An antibody Fv against a Methanolobus nuclease-like protein

The target, a Phage-Barnase-EndoU-ColicinE5/D-RelE like nuclease 3 domain-containing protein from Methanolobus, or possibly one domain of it: MKDMDIYTFGKILSEIKIDDIEESDHFIDRDRVRLRMGIENLYVFINRNTPVAILKQSTGKFKVMYEYSKEYDLSIVFSVKQRNPLKLILVTCFKEYSKERIR

The starting antibody Fv: VH: EVQLQQSGGELAKPGASVKMSCKSSGYTSTNYYLHWAKQAAGAGLEWIGYINPNTGKTAYNAAFKGKATLAADKSSSTAYMAAAALTSEDSAVYYCARNRRNTLDYWGQGTTLTVSS VL: DVLMTQAPLTLPVSLGDQASISCRSSQALVDPFGESNLEWYLQKPGQSPALLIYKASNRASGVPDRFSGSGSGTDFTLKISRVEAEDLGVYYCFQGVHEQPTFGGGTKLEIK

The site comprises a helical stretch from Glu40 to Arg48, the following loop at Asn49 and Thr50, a segment from Glu67 to Lys70, and strand residues including Leu74, Phe94 and Lys95. Target residues carry no prefix, while H: and L: mark the binder's heavy and light chains, each numbered sequentially. All structures and outcomes here are computed, and no binding has been measured.

The first candidate puts lysine in place of H:Arg100 and arginine in place of L:Pro32, and ranks far lower than the start. The original CDR-H3 arginine forms a salt bridge with Glu67, and the CDR-L1 proline rests on Leu42. No reliable binding geometry emerges, so neither substitution can be singled out.

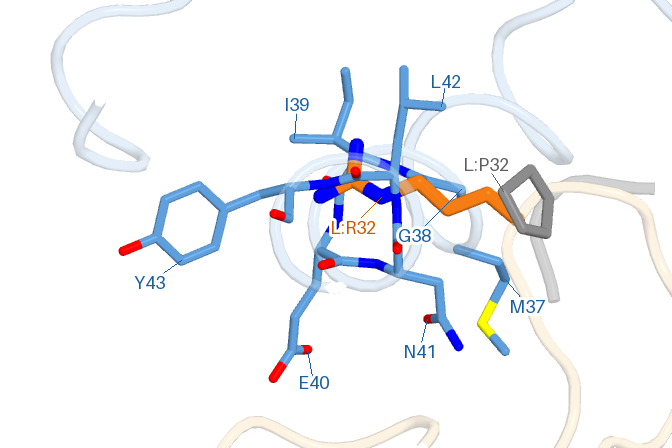
Arginine in place of L:Pro32, overlaid on the earlier pose near Asn41 and Leu42, with the old side chain gray, the new one orange and target residues blue. Only one of the repeated predictions is pictured each time, with dashes for its possible hydrogen bonds; the description keeps to bonds found in a majority of the models.

Histidine in place of H:Leu104, with arginine in place of L:Glu99, gives a large predicted loss. The complex becomes uncertain, although the leucine has no stable target contact and the glutamate only grazes Val44. The contacts do not explain this.

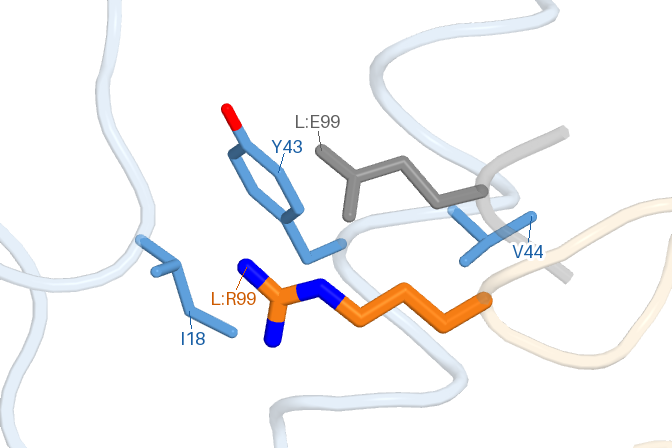
Arginine in place of L:Glu99, with target Ile18, Tyr43 and Val44.

With threonine in place of H:Asn52 and glutamine in place of H:Asn99, the modelled interface deteriorates sharply and the docking is unresolved. H:Asn52 merely brushes Thr50, but H:Asn99 hydrogen-bonds to the Arg48 backbone and to Asn49. A longer amide may misalign those bonds.

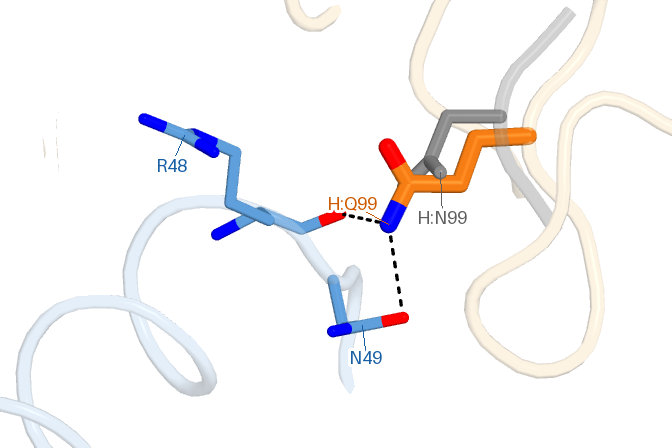
Glutamine in place of H:Asn99, with target Arg48 and Asn49.

Glutamine in place of H:Tyr50 and leucine in place of H:Asn102 leave the ranking essentially unchanged, and are not kept. The glutamine preserves the tyrosine's bond to the Asn47 backbone and trades packing on Arg48 for a hydrogen bond. The leucine retains contact with Phe45 and reaches Tyr68, without net benefit.

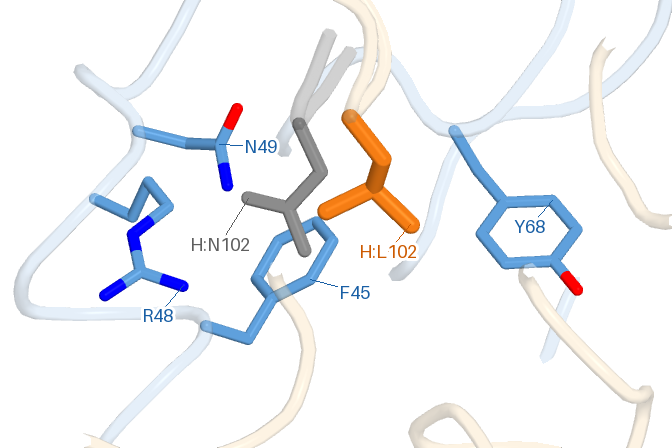
Leucine in place of H:Asn102, with target Phe45, Arg48, Asn49 and Tyr68.

Methionine in place of L:Asp31 and tyrosine in place of L:Phe33 make a much poorer predicted binder, with no dependable pose. The aspartate hydrogen-bonds to Tyr68, while the phenylalanine lies against Tyr68, Leu74, Cys93, Phe94 and Lys95. Methionine cannot replace that bond, and an added hydroxyl may sit badly in this largely nonpolar patch.

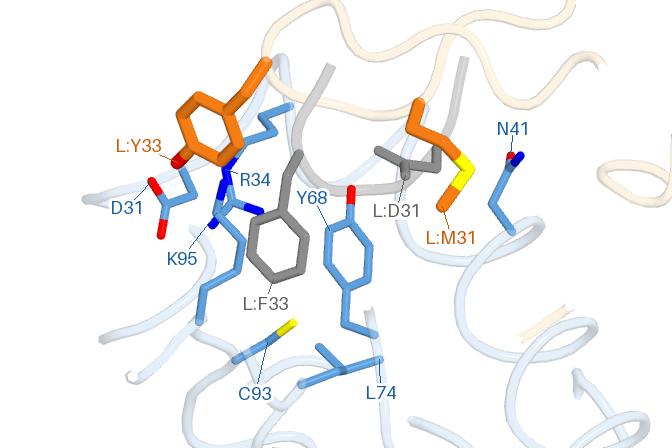
Tyrosine in place of L:Phe33 and methionine in place of L:Asp31, overlaid on the earlier pose near Tyr68, Leu74 and Lys95.

A candidate with histidine in place of H:Arg100 and tryptophan in place of L:Asp31 ranks lower. The salt bridge to Glu67 becomes a hydrogen bond. Tryptophan packs against Phae45 and Tyr68 but lacks the aspartate's hydrogen bond, and L:Pro32 shifts from Leu42 to Tyr68. The new packing apparently fails to repay these losses.

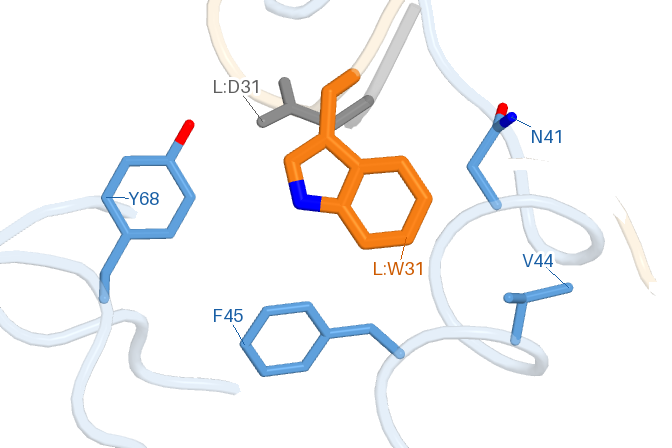
Tryptophan in place of L:Asp31, with target Phe45 and Tyr68.

Tyrosine in place of L:Asp31, paired with leucine in place of L:Phe33, is predicted to weaken binding greatly. Both original residues engage Tyr68, and with both replaced the Fv finds no convincing placement. Their separate effects remain unknown.

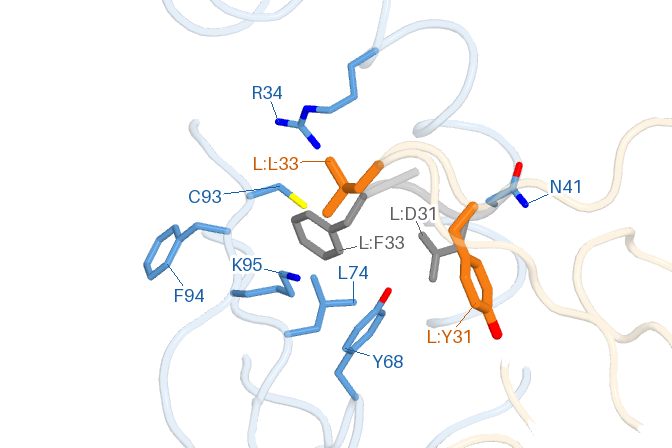
Leucine in place of L:Phe33 and tyrosine in place of L:Asp31, overlaid on the earlier pose near Tyr68, Leu74 and Phe94.

Histidine in place of H:Tyr33 and phenylalanine in place of H:Tyr50 bring a predicted gain, and both are carried forward. In CDR-H1, histidine keeps the tyrosine's packing on Arg48 and Asn49 and adds a hydrogen bond to the Arg48 backbone. In CDR-H2, phenylalanine packs against Asn47 instead of bonding to its backbone. The smaller, polar histidine ring may suit the exposed backbone at the helix end, though the credit belongs to the pair.

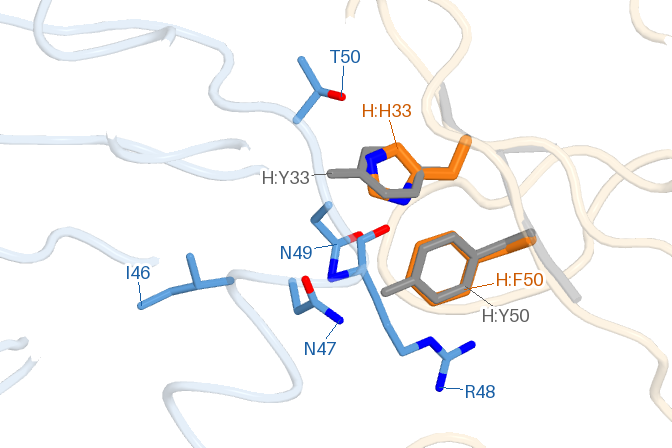
Histidine in place of H:Tyr33 and phenylalanine in place of H:Tyr50, with target Asn47, Arg48 and Asn49.

Histidine in place of H:Tyr32 and serine in place of H:His33 rank below this new best design so far. Position 32 stays peripheral. Serine keeps the bond to the Arg48 backbone but loses the ring's packing, suggesting that the bond alone is insufficient. H:Lys57 also loses a bond to the Ser14 backbone.

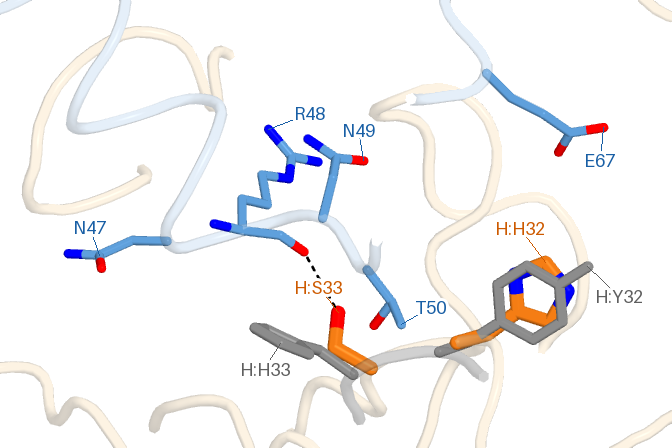
Serine in place of H:His33 and histidine in place of H:Tyr32, with target Arg48, Asn49, Thr50 and Glu67.

Serine in place of H:His35 and histidine in place of L:Phe33 produce a large predicted loss and an ill-defined complex. H:His35 only skims Arg48, so suspicion falls on the polar ring introduced beside Leu74 and Phe94, as with the earlier tyrosine.

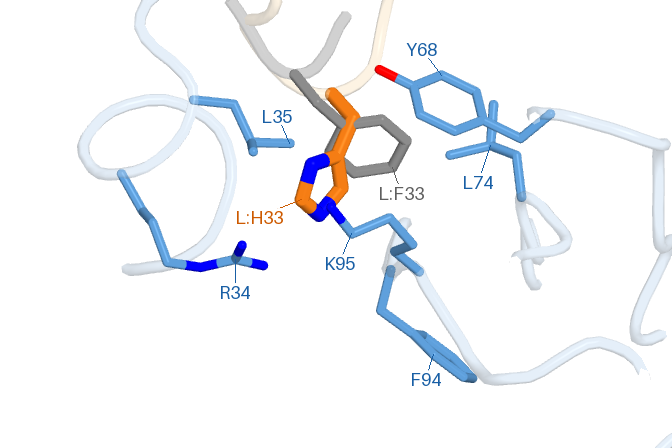
Histidine in place of L:Phe33, with target Tyr68, Leu74, Phe94 and Lys95.

Methionine in place of H:Phe50, with lysine in place of H:Arg101, is predicted to weaken binding. Packing at position 50 moves from Asn47 to Arg48. The lysine still lies along Glu67, Tyr68 and Ser69, but loses the arginine's contact with Lys70 and its salt bridge to Glu67. Positive charge alone seems not to replace the longer, broader guanidinium side chain.

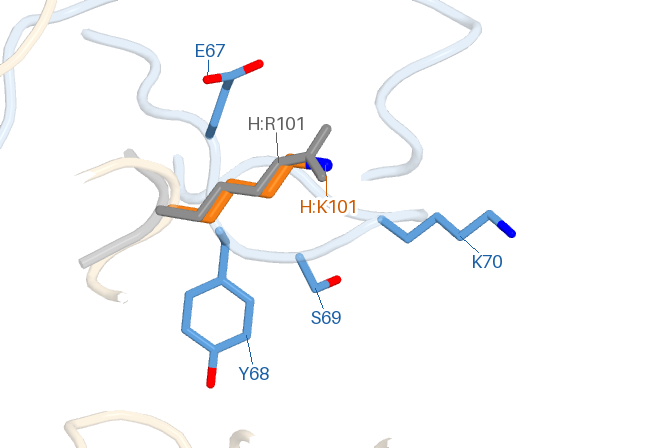
Lysine in place of H:Arg101, with target Glu67 to Lys70.

Phenylalanine in place of H:Tyr32 and glycine in place of H:Lys57 rank far lower. Position 32 is again marginal, whereas glycine gives up the lysine's hydrogen bonds to Asn47 and the backbones of Ser14 and Ile16. Losing this tie between separate parts of the target is the likelier cause.

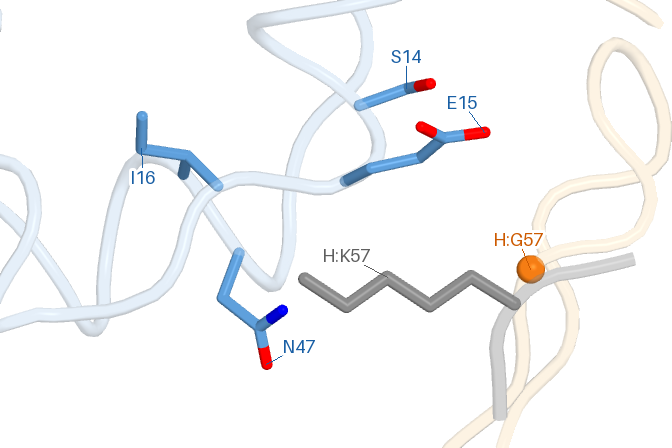
Glycine in place of H:Lys57, with target Ser14, Ile16 and Asn47.

Lysine in place of H:Arg101, now with glycine in place of L:Pro32, makes a far poorer predicted binder that lacks a settled pose. The same lysine allowed docking earlier, which points toward the glycine. It removes the ring that packs against Asn41 and Leu42 and may loosen CDR-L1.

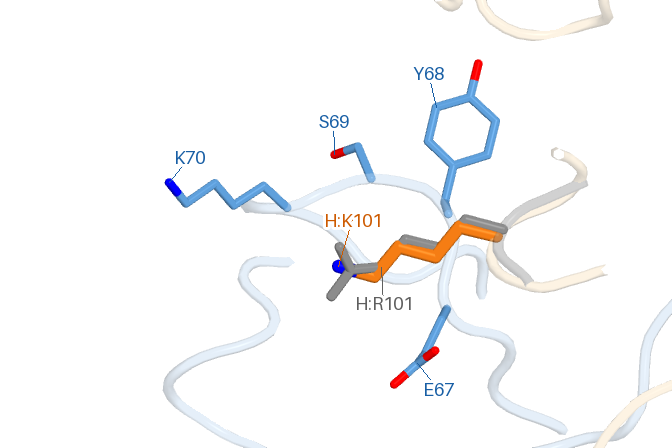
Lysine in place of H:Arg101, with target Glu67, Tyr68, Ser69 and Lys70.

With leucine in place of both L:Phe33 and L:Glu99, the modelled interface improves, and both substitutions are kept. L:Leu33 preserves the packing on Tyr68, Leu74, Phe94 and Lys95, so the earlier loss with this leucine may owe more to replacing L:Asp31. In CDR-L3, L:Leu99 removes a negative charge near Glu40 and packs against Glu40, Tyr43 and Val44. Exchanging repulsion for nonpolar contact plausibly helps, although it is not tested alone.

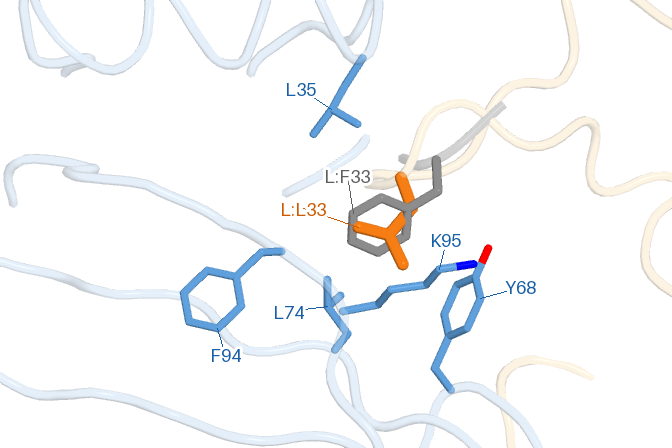
Leucine in place of L:Phe33, with target Tyr68, Leu74, Phe94 and Lys95.

Tyrosine in place of H:Asn102 and isoleucine in place of L:His98 give a large predicted loss. Position 98 still hardly reaches Asn41 and Val44. The tyrosine packs against Phe45 and Arg48 but forfeits the asparagine's hydrogen bond to Asn49. Since leucine was tolerated here in an earlier pairing, the ring's bulk may be the difficulty.

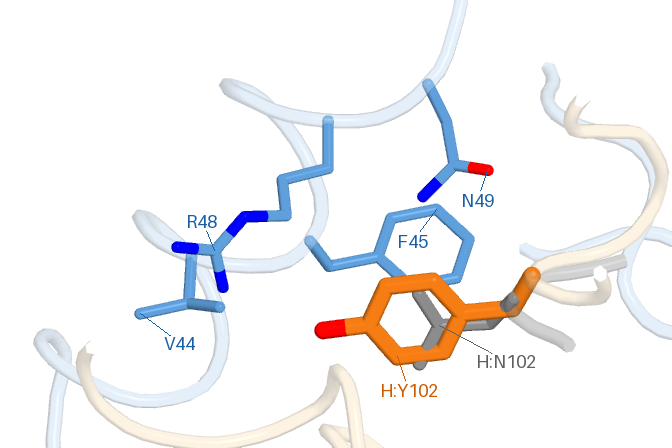
Tyrosine in place of H:Asn102, with target Phe45, Arg48 and Asn49.

Aspartate in place of H:Asn99 and tyrosine in place of L:His98 are predicted to strengthen binding, and this candidate becomes the best design so far. Aspartate exchanges the asparagine's hydrogen bonds for packing and a salt bridge with Arg48, supplying a complementary charge at the same length. The tyrosine packs against Glu40, and L:Leu99 gains a backbone hydrogen bond to that residue. Either substitution may contribute.

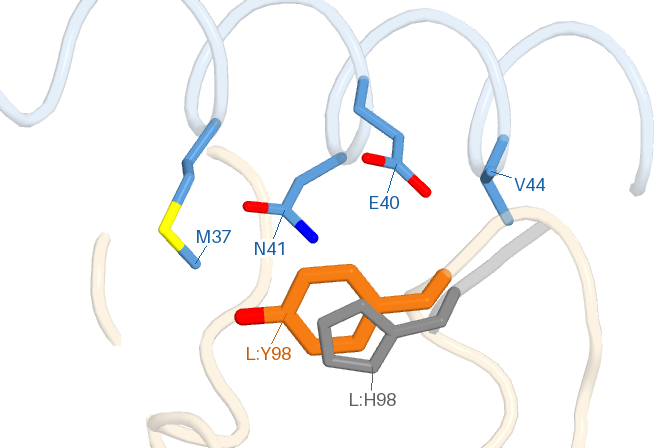
Tyrosine in place of L:His98, with target Glu40, Asn41 and Val44.

Arginine in place of H:Asp99 and proline in place of H:Leu104 rank far lower. Neither holds a contact with the target. The salt bridge to Arg48 disappears, as do H:Asn102's contacts with that residue. Charge reversal is a likely cause, and proline may also distort CDR-H3.

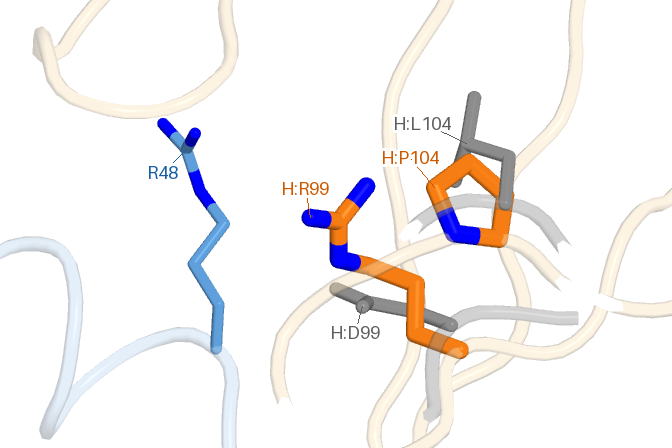
Arginine in place of H:Asp99 and proline in place of H:Leu104, with target Arg48.

Serine in place of H:Asn102 and valine in place of H:Thr103 make no appreciable predicted difference, and are not adopted. Serine loses the packing on Phe45 but keeps the hydrogen bonds to Arg48 and Asn49, so a small polar residue seems sufficient. Position 103 remains at the fringe of Arg48.

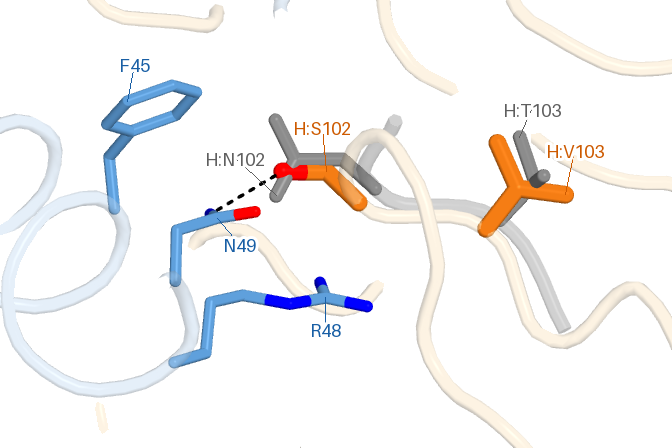
Serine in place of H:Asn102 and valine in place of H:Thr103, with target Phe45, Arg48 and Asn49.

The best design overall carries H:His33, H:Phe50, H:Asp99, L:Leu33, L:Tyr98 and L:Leu99. It ranks far higher than the start, and its modelled interface is confident.

Its sequence: VH: EVQLQQSGGELAKPGASVKMSCKSSGYTSTNYHLHWAKQAAGAGLEWIGFINPNTGKTAYNAAFKGKATLAADKSSSTAYMAAAALTSEDSAVYYCARDRRNTLDYWGQGTTLTVSS VL: DVLMTQAPLTLPVSLGDQASISCRSSQALVDPLGESNLEWYLQKPGQSPALLIYKASNRASGVPDRFSGSGSGTDFTLKISRVEAEDLGVYYCFQGVYLQPTFGGGTKLEIK

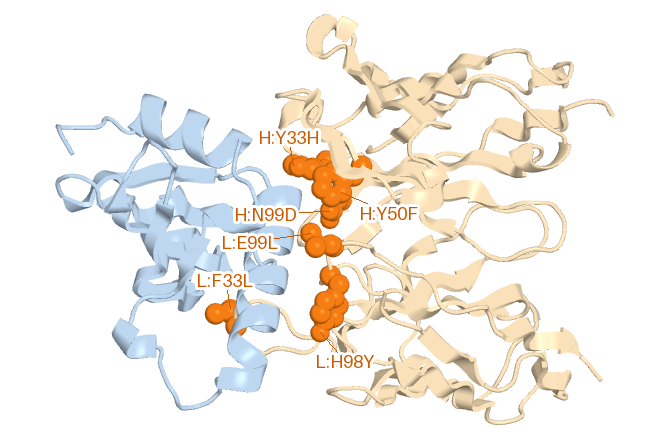
The final complex, with the target pale blue, the binder pale orange and side chains that differ from the start as orange spheres.

The predictions favor surrounding target Arg48 with a short acid at H:99, a ring that both packs and hydrogen-bonds at H:33, a phenyl ring at H:50 and a compact residue at H:102. They favor arginines at H:100 and H:101 against Glu67, and lysine at H:57 linking Asn47 to the Ile16 backbone. On the light chain, they favor aspartate at L:31 for Tyr68, proline at L:32 against Leu42, a nonpolar side chain at L:33 beside Leu74 and Phe94, and tyrosine and leucine at L:98 and L:99 along the helix near Glu40.

Although the substitutions come in pairs, the predictions argue against polar rings at L:33, bulky replacements for L:Asp31, glycine at L:32 or H:57, a large ring at H:102, a longer or positive side chain at H:99, and a charged one at L:99.